# Reading a Binder Interface One Change at a Time: An SRPBCC Family Protein

The target is an SRPBCC family protein from Alphaproteobacteria.

Target sequence: MTDAIQKTIEIKAPVERVWGALTDHEEFGAWFRVRLDGPFVVGGMSRGRMTYPGYENYPWDARVLVMDAPRLFAFEWPHIEAPDEDPDRAAWTRVEFRLEPTPAGTRLTVTESGFDALPPDRRVEFMRRNEGGWAIQLENIKAHVAG

Starting binder: PRTPEERAEFEAEMAELYELMAEMLEEGEEKAAKGKPMSRQELFFFAIILHRYLELVREWERNQ

The predicted pose of the binder on its target:
């Protein structure tokens, strides 16, 4: 049993196009449904707000870990429950996008890991819910690249 | 108009998303009773799931 979520999708586009959709902060925001304050910078914080209707005041925060073009983009993000919660005490999970060229385009794999830092009684539920969300987001980036 | 197979897949996705949302709302009510709100990431994924579900409901209504 892994303590990680892993979802894979096939995209009929070159690896460089998919990389652009992942790592250009305006493109990422379009399919992920966030408005990011600026570009991703390795070692820095990415900040923004959700763009889903009714959720526009909810923040996005992520620490950018890896941008190894065109194969690996990774960040970590905190599971903050209270407005005054210290982020340094929050559980953080790692989100990793790996791209592999294929004869028909690109295989994109998202992996979220680090759920063992969450309370054990919530871990399975968080993983199941995030797995559902990643499945949807992979279809969103596929549609974004197609359109 | 959908084929029977397309309709079954559509209804299965709707049911799956509904179950996920119901579980998240139930947990949210339990946490609220203890004064503990849902995390930002939980709310983020709830929004993603809810909006996909609403898209499916709207498509389903158009095909009635």
């Amino acid at each position: 049993m892994t303590d990680a979520i892993q979802k894979t999708i096939e995209i009929k586009a070159p690896v460089e196009r998919v990389w652009g959709a992942l790592t250009d902060h305006e493109e990422f925001g379009a399919w992920f449904r966030v408005r990011l304050d600026g570009p991703f910078v390795v070692g820095g914080m990415s900040r923004g707000r959700m763009t889903y209707p009714g959720y526009e005041n909810y923040p996005w925060d992520a620490r950018v870990l890896v941008m190894d073009a065109p194969r690996l983009f990774a960040f970590e993000w905190p599971h903050i429950e209270a407005p005054d919660e210290d982020p340094d005490r929050a559980a953080w999970t790692r989100v990793e996008f790996r791209l592999e060229p294929t004869p028909a385009g690109t295989r994109l794999t998202v992996t979220e890991s680090g759920f063992d830092a969450l309370p054990p009684d919530r871990r399975v539920e968080f993983m199941r819910r995030n797995e559902g969300g990643w499945a949807i987001q992979l279809e969103n980036i596929k549609a974004h690249v197609a359109g | 108009p959908r084929t029977p197979e397309e309709r079954a897949e559509f209804e299965a996705e709707m049911a799956e998303l509904y179950e996920l949302m119901a579980e998240m709302l139930e947990e949210g009510e339990e946490k609220a009773a203890k004064g503990k709100p849902m995390s930002r990431q939980e709310l983020f994924f709830f929004a993603i799931i809810l909006h996909r579900y609403l898209e499916l409901v709207r498509e389903w209504e158009r095909n009635q």

Every structure and every statement about binding below was computed, not measured.

## 1. F to Y at positions 44 and 45

The first parent sequence was the starting binder itself. Both changes fell in its second helix, at neighboring positions, and each added a hydroxyl to an aromatic ring. The parent had no dependable predicted placement on the target, so the contacts of F44 and F45 were unknown.

For the binder carrying both tyrosines, association with the target was predicted to be about on par with the parent. The variant had no reliable placement either, so no contact could explain the result. Neither change was kept.

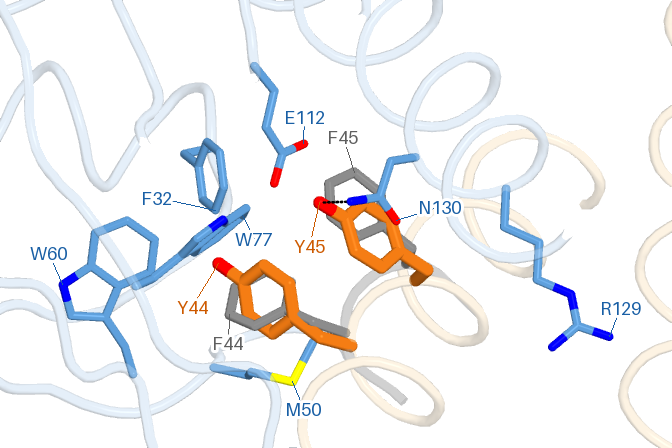
Close-up of F to Y at positions 44 and 45, with the old side chains in gray, the new ones in orange and target residues including F32, M50, W77 and N130 in blue. Each close-up shows one of several predicted models, with close polar atoms joined by dashes; the text counts only contacts that most of the models share.

## 2. M to E at position 24, K to R at position 31, F to W at position 46

Two changes sat in helix 1: one put a negative charge in place of a nonpolar side chain, and the other kept a positive charge. The third, in helix 2, enlarged an aromatic. The parent's contacts were still undefined.

Under these three changes, the predicted affinity hardly moved. Again no trustworthy arrangement emerged, so the chemistry at each position could not be judged. The parent sequence stayed as it was.

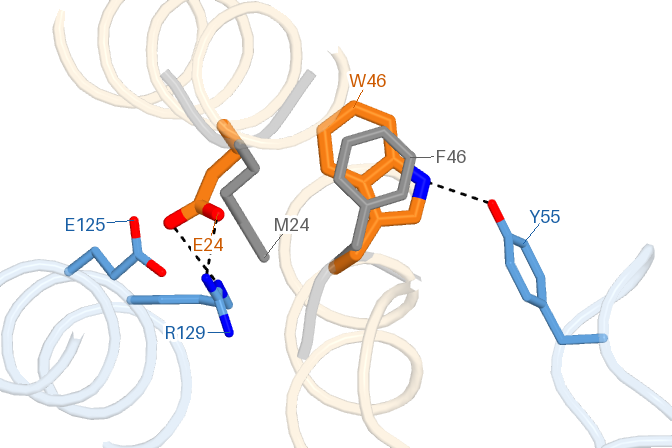
Close-up of M to E at position 24 and F to W at position 46, with target residues Y55, E125 and R129.

## 3. E to V at position 19, E to L at position 23

Both changes replaced an acid in helix 1 with a nonpolar side chain. What the two glutamates touched in the parent could not be said.

Honestly, the double mutant looked like a wash in the predictions. Without a settled placement before or after, the contacts gave no reason. Both glutamates stayed.

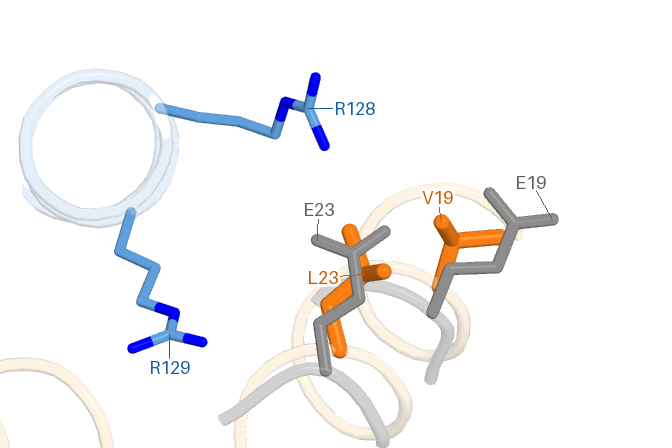
Close-up of E to L at position 23 and E to V at position 19, with target residues R128 and R129.

## 4. P to G at position 37, Q to M at position 41

Position 37 lies in the loop between the helices, and position 41 lies early in helix 2. One change removed a rigid proline, and the other swapped a polar side chain for a flexible nonpolar one. The old contacts were undefined.

The model suggested that the pair left affinity for the target higher than before, and both changes were carried forward. The variant also had a usable predicted placement. M41 lay against the target's W77 and H79, while its backbone hydrogen-bonded to Y58; G37 only grazed E81. A nonpolar side chain probably suited the face of W77, though the two changes were not tested apart.

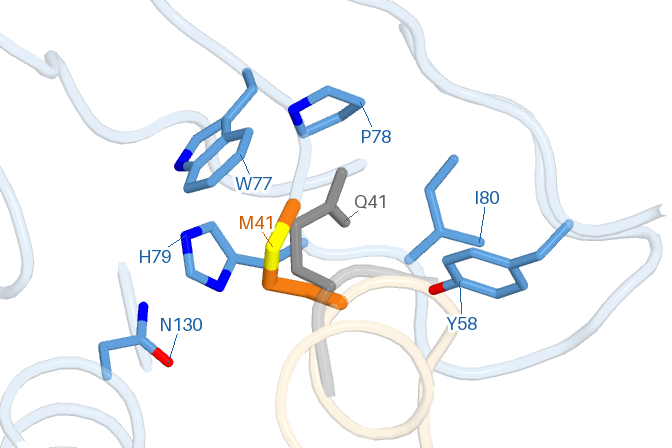
Close-up of Q to M at position 41, with target residues including Y58, W77, H79 and N130.

## 5. L to M at position 43, F to L at position 44, A to L at position 47

All three changes were in helix 2. In the parent, L43 touched the target's Y58, F44 sat against F32, V34 and M50, and A47 met Y52 and Y55.

The binder with this trio was predicted to outbind the parent, and all three changes were kept. M43 now reached Y55 as well as Y58. L44 kept F32 and M50, gave up V34 and gained W77, while L47 stayed on Y52 and Y55. Elsewhere, the binder's H51 gained a hydrogen bond and packing with R33 but lost P53, and I48 lost Y52. Nonpolar side chains likely suited this largely aromatic surface, but the gain cannot be assigned to any one of them.

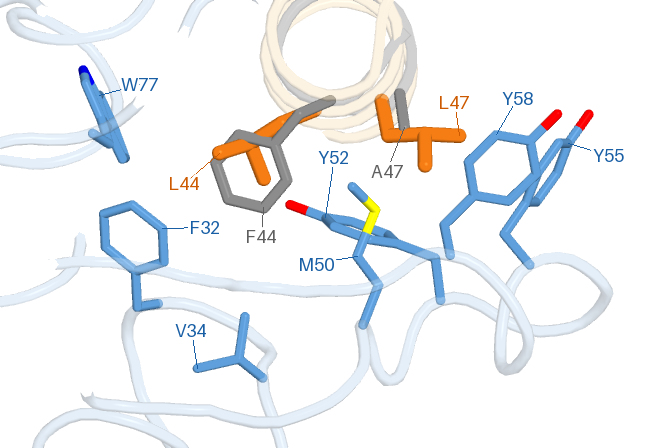
Close-up of F to L at position 44 and A to L at position 47, with target residues including F32, M50, Y52, Y55 and W77.

## 6. F to N at position 45, I to F at position 49

These helix 2 changes moved an aromatic ring, in effect, from one position to another. F45 had packed against the target's W77, N130, G133 and W134; I49 had made only slight contact with R129 and I136.

Tagged with N45 and F49, the binder was now predicted to bind more readily, and both changes were carried forward. N45 hydrogen-bonded to N130 and lay against R129, while F49 packed on R129, G132 and I136. Some contacts were lost: E27 with R122, K31 with E81, and S39 with I80. A polar side chain beside N130 and a larger nonpolar one beside I136 may together have outweighed those losses.

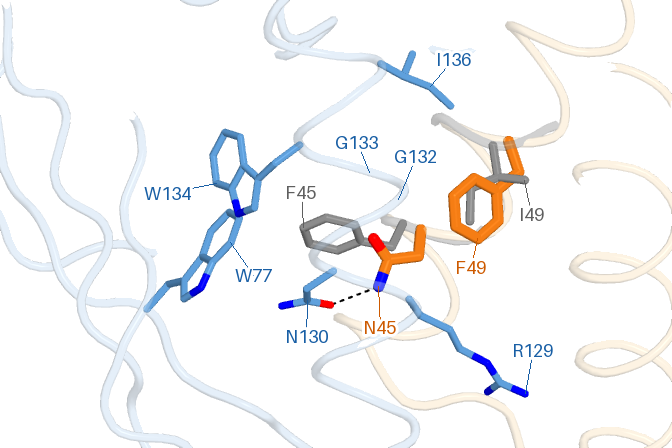
Close-up of F to N at position 45 and I to F at position 49, with target residues including W77, R129, N130, G132 and I136.

## 7. L to A at position 20, R to L at position 52

L20, in helix 1, had only a slight contact with the target's R128. R52, in helix 2, had packed against I136.

For the binder carrying A20 and L52, association with the target was predicted to be strongly disfavored, and the parent sequence was retained. The dependable placement disappeared. Loss of nonpolar bulk at 20 or of the charge at 52 may have contributed, but the contacts did not say which.

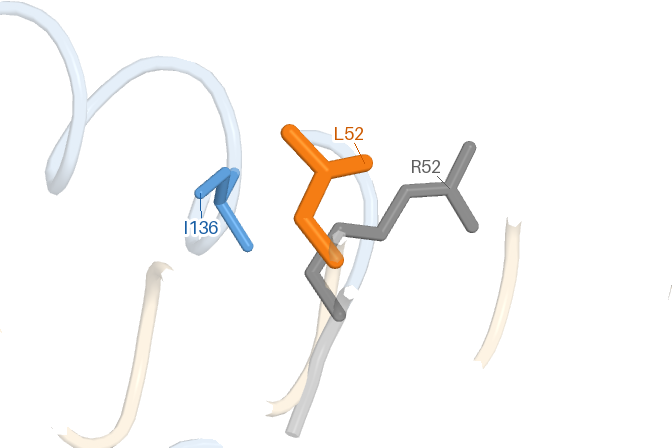
Close-up of R to L at position 52, with target residue I136.

## 8. G to S at position 37, E to S at position 42

G37 had grazed the target's E81 from the loop. E42, in helix 2, had formed a salt bridge with R122 and packed on F126, but it also sat near the like-charged E81.

Under these changes, the predicted affinity stayed about where it was, so neither was adopted. S42 hydrogen-bonded to R129, and S37 made slight contact with P83. Perhaps losing the attraction to R122 was offset by relief from E81.

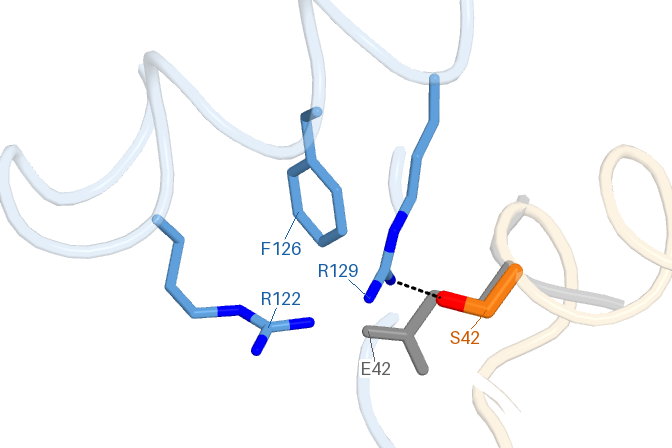
Close-up of E to S at position 42, with target residues R122, F126 and R129.

## 9. E to D at position 27, R to Y at position 52

E27, in helix 1, had formed a salt bridge with the target's R129, and R52 had packed on I136. The first change kept the charge on a shorter side chain; the second replaced a charge with an aromatic ring.

Honestly, this double mutant looked like a step backward in the predictions, and it was set aside. D27 still paired with R129 and Y52 still met I136, but N45 no longer packed on R129. Since both direct contacts survived, they did not explain the drop.

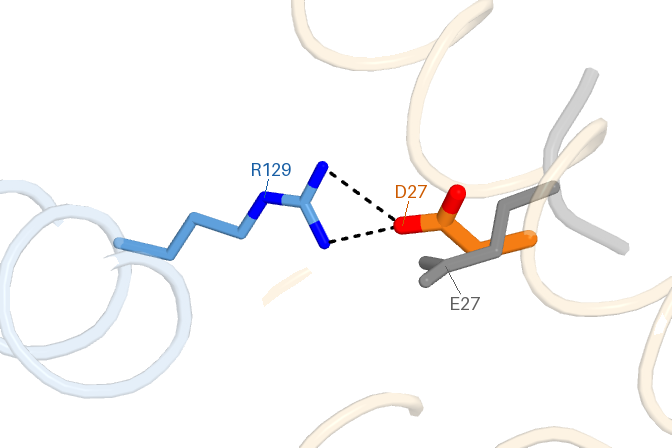
Close-up of E to D at position 27, with target residue R129.

## 10. L to H at position 44, E to L at position 55

L44 had sat against the target's F32, M50 and W77. E55, farther along helix 2, had only a slight contact with R33.

The model suggested that the two changes left affinity lower than before, and the parent sequence stood. H44 hydrogen-bonded to the backbone of F32 and still packed on F32 and M50, but it lost W77. L55 had no lasting contact. Contacts from R40 to I80, M41 to N130 and E42 to F126 also went. A polar ring was probably a poorer match than leucine for this nonpolar site.

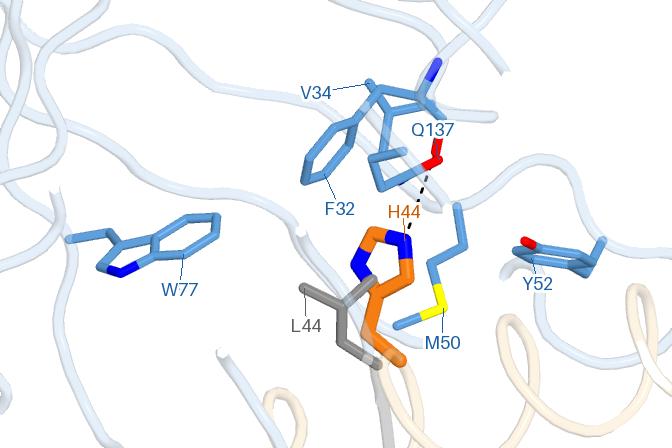
Close-up of L to H at position 44, with target residues including F32, M50 and W77.

## 11. E to D at position 42, I to T at position 48, R to E at position 52

All three positions are in helix 2. E42 had paired with the target's R122, packed on F126 and lain near E81; I48 had packed on I136 and Q137; R52 had also met I136.

The binder with this trio was predicted to underperform the parent by a wide margin, and none of it was kept. No dependable placement remained. Less nonpolar surface at 48 and a reversed charge at 52 are both plausible contributors, but they were never separated.

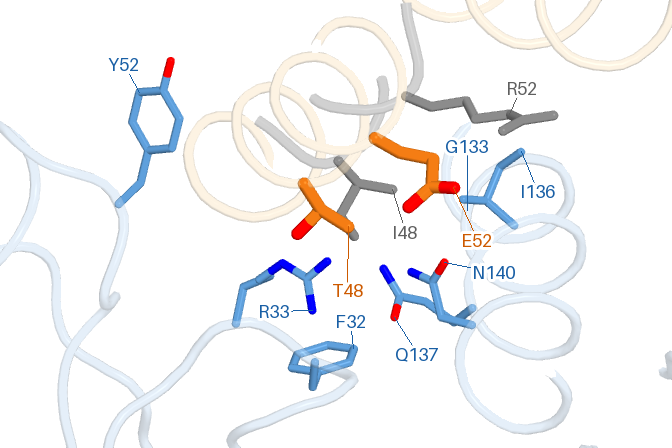
Close-up of I to T at position 48 and R to E at position 52, with target residues including R33, Y52, I136 and Q137.

## 12. L to F at position 17, L to G at position 47

L17, in helix 1, had grazed the target's I136. L47, in helix 2, had packed against Y52 and Y55.

Tagged with F17 and G47, the binder was predicted to bind far less readily, and the parent sequence was kept. The confident arrangement was lost. Glycine has no side chain to cover the two tyrosines, which probably hurt, although the change at 17 may have added to the damage.

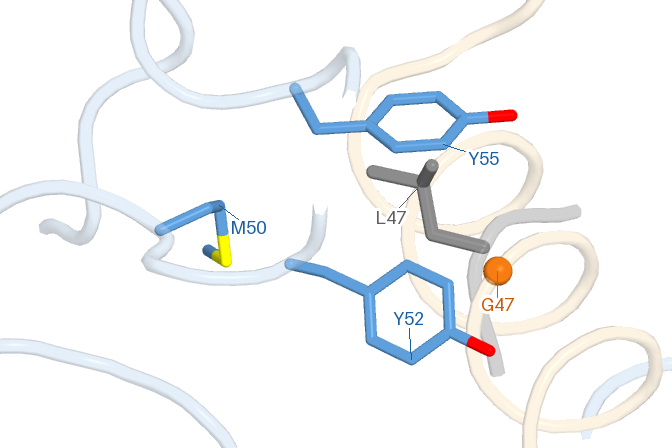
Close-up of L to G at position 47, with target residues M50, Y52 and Y55.

## 13. R to P at position 40, L to M at position 47

R40, near the start of helix 2, had formed a salt bridge with the target's D61, packed on P59 and I80, and shared a backbone hydrogen bond with I80. L47 had packed on Y52 and Y55.

For the binder carrying P40 and M47, association with the target was predicted to be about on par with the parent, so neither change was carried forward. P40 kept only P59, while M47 kept both tyrosines. M43 gained M50, but M41 lost N130 and E42 lost F126. The nonpolar contact at 47 tolerated methionine here, and the salt bridge at 40 may have contributed little.

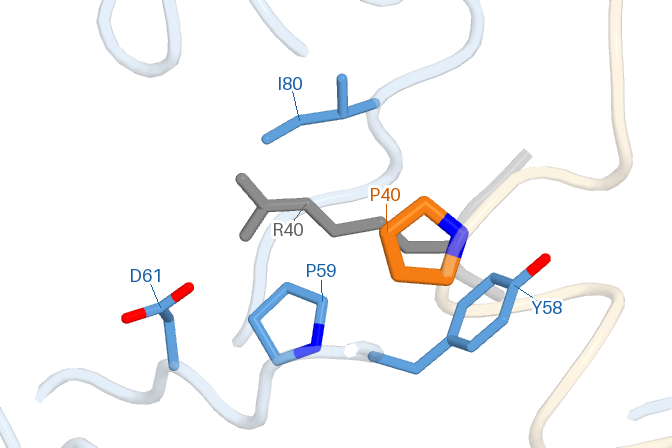
Close-up of R to P at position 40, with target residues Y58, P59, D61 and I80.

## 14. E to Q at position 27, G to Y at position 37, E to L at position 42

E27 had paired with the target's R129. G37 had grazed E81. E42 had paired with R122 and packed on F126, with E81 close by.

Under these three changes, the predicted affinity moved sharply downward, and the parent sequence was retained. No reliable placement survived. Two acids that had faced target arginines were gone, a likely handicap, though the bulky loop tyrosine could also have mattered.

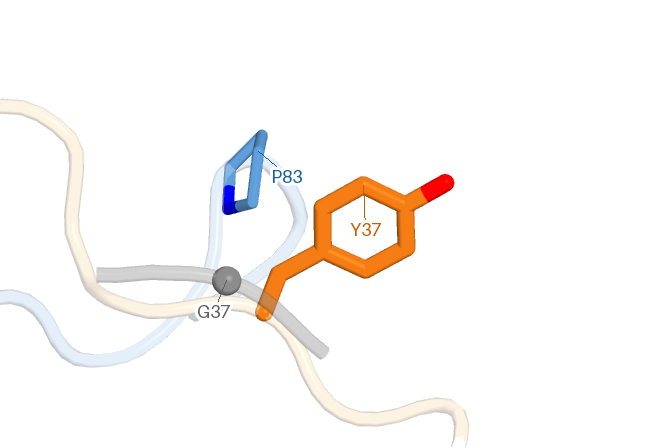
Close-up of G to Y at position 37, with the variant laid onto the earlier design's pose and target residue P83 shown.

## 15. M to L at position 24, G to A at position 28

Both changes were in helix 1. M24 had packed on the target's R129, and G28 had no lasting contact.

Honestly, this double mutant looked like an improvement in the predictions, and both changes were carried forward. L24 kept R129, and A28 still made no lasting contact. E27 gained a salt bridge with R122, while E42 lost F126. Alanine generally favors helix more than glycine does, so a steadier helix 1 may have helped, but the share of each change is unknown.

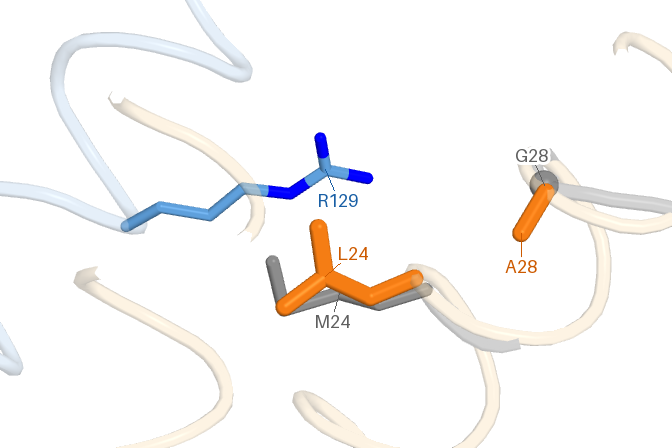
Close-up of M to L at position 24 and G to A at position 28, with target residue R129.

## 16. E to N at position 27, S to I at position 39, L to M at position 47

E27 now paired with both R122 and R129 of the target, with E125 nearby as a like charge. S39, in the loop, packed on E81, and L47 on Y52 and Y55.

The model suggested that the trio left affinity far lower than before, so the parent sequence stayed. The predicted placement was no longer dependable. Losing the negative charge between two arginines was the most likely harm, but the changes came together.

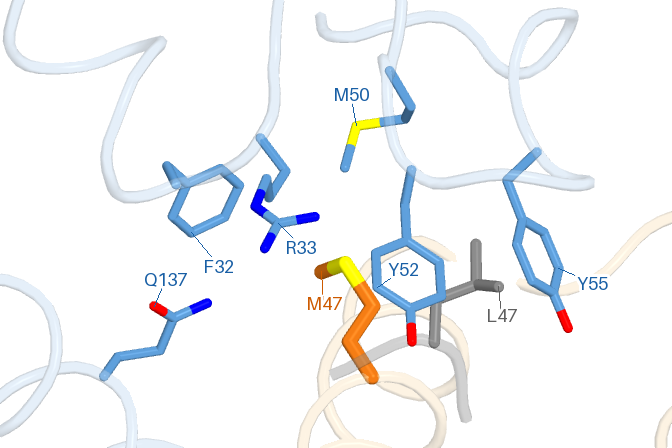
Close-up of L to M at position 47, with target residues including M50, Y52 and Y55.

## 17. K to I at position 31, L to E at position 44, R to F at position 52

K31, in helix 1, had formed a salt bridge with the target's E81. L44 had packed on F32, M50 and W77, and R52 on I136.

The binder with these changes was predicted to fall far short of the parent, and none was adopted. No trustworthy arrangement was left. A charged side chain at 44 would likely sit badly against a nonpolar site, though the loss of two positive charges may also have counted.

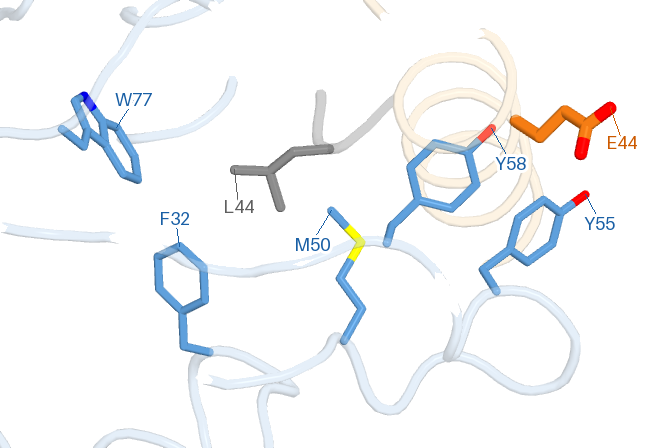
Close-up of L to E at position 44, with the variant laid onto the earlier design's pose and target residues including F32, M50 and W77 shown.

## What this target wants from a binder

The best design was the parent sequence left by the changes at positions 24 and 28, and it was predicted to bind far better than the starting binder.

Final binder: PRTPEERAEFEAEMAELYELMAELLEEAEEKAAKGKGMSRMEMLNFLIFLHRYLELVREWERNQ

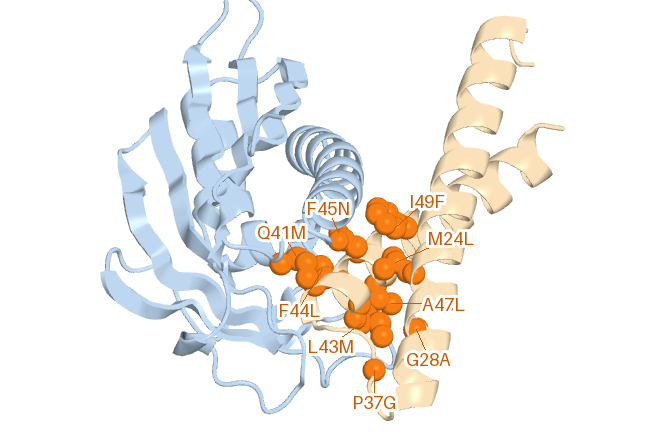
The whole final complex, with the target in pale blue, the binder in pale orange and the side chains that differ from the start as orange spheres.

The predictions favor a second helix that presents nonpolar side chains to the target. Position 41 suits methionine, against W77 and H79, and position 43 suits methionine, against Y55 and Y58. Position 44 wants a nonpolar side chain for F32, M50 and W77; both variants that put a polar or charged one there in place of leucine fared worse. Position 47 wants nonpolar bulk over Y52 and Y55. Methionine passed there once and failed once in different company, while glycine came with a large loss. Isoleucine at 48 and phenylalanine at 49 cover the region around I136, and asparagine at 45 suits N130.

Around this core, charge matters. The predictions favor glutamate at 27, facing R122 and R129: aspartate, glutamine and asparagine all appeared in weaker variants, though always alongside other changes. Lysine at 31 faces E81. Arginine at 52 is best left alone, since leucine, tyrosine, glutamate and phenylalanine all accompanied losses, for reasons its packing on I136 does not explain. Positions 40 and 42 seem more forgiving, as proline at 40 and serine at 42 each appeared in a variant that held level, though aspartate and leucine at 42 were in variants that failed.

What to avoid, on these predictions, is polarity at 44, lost bulk at 47 and lost negative charge at 27. Because every variant combined changes, each lesson is a strong hint at most, and testing single changes would sharpen it.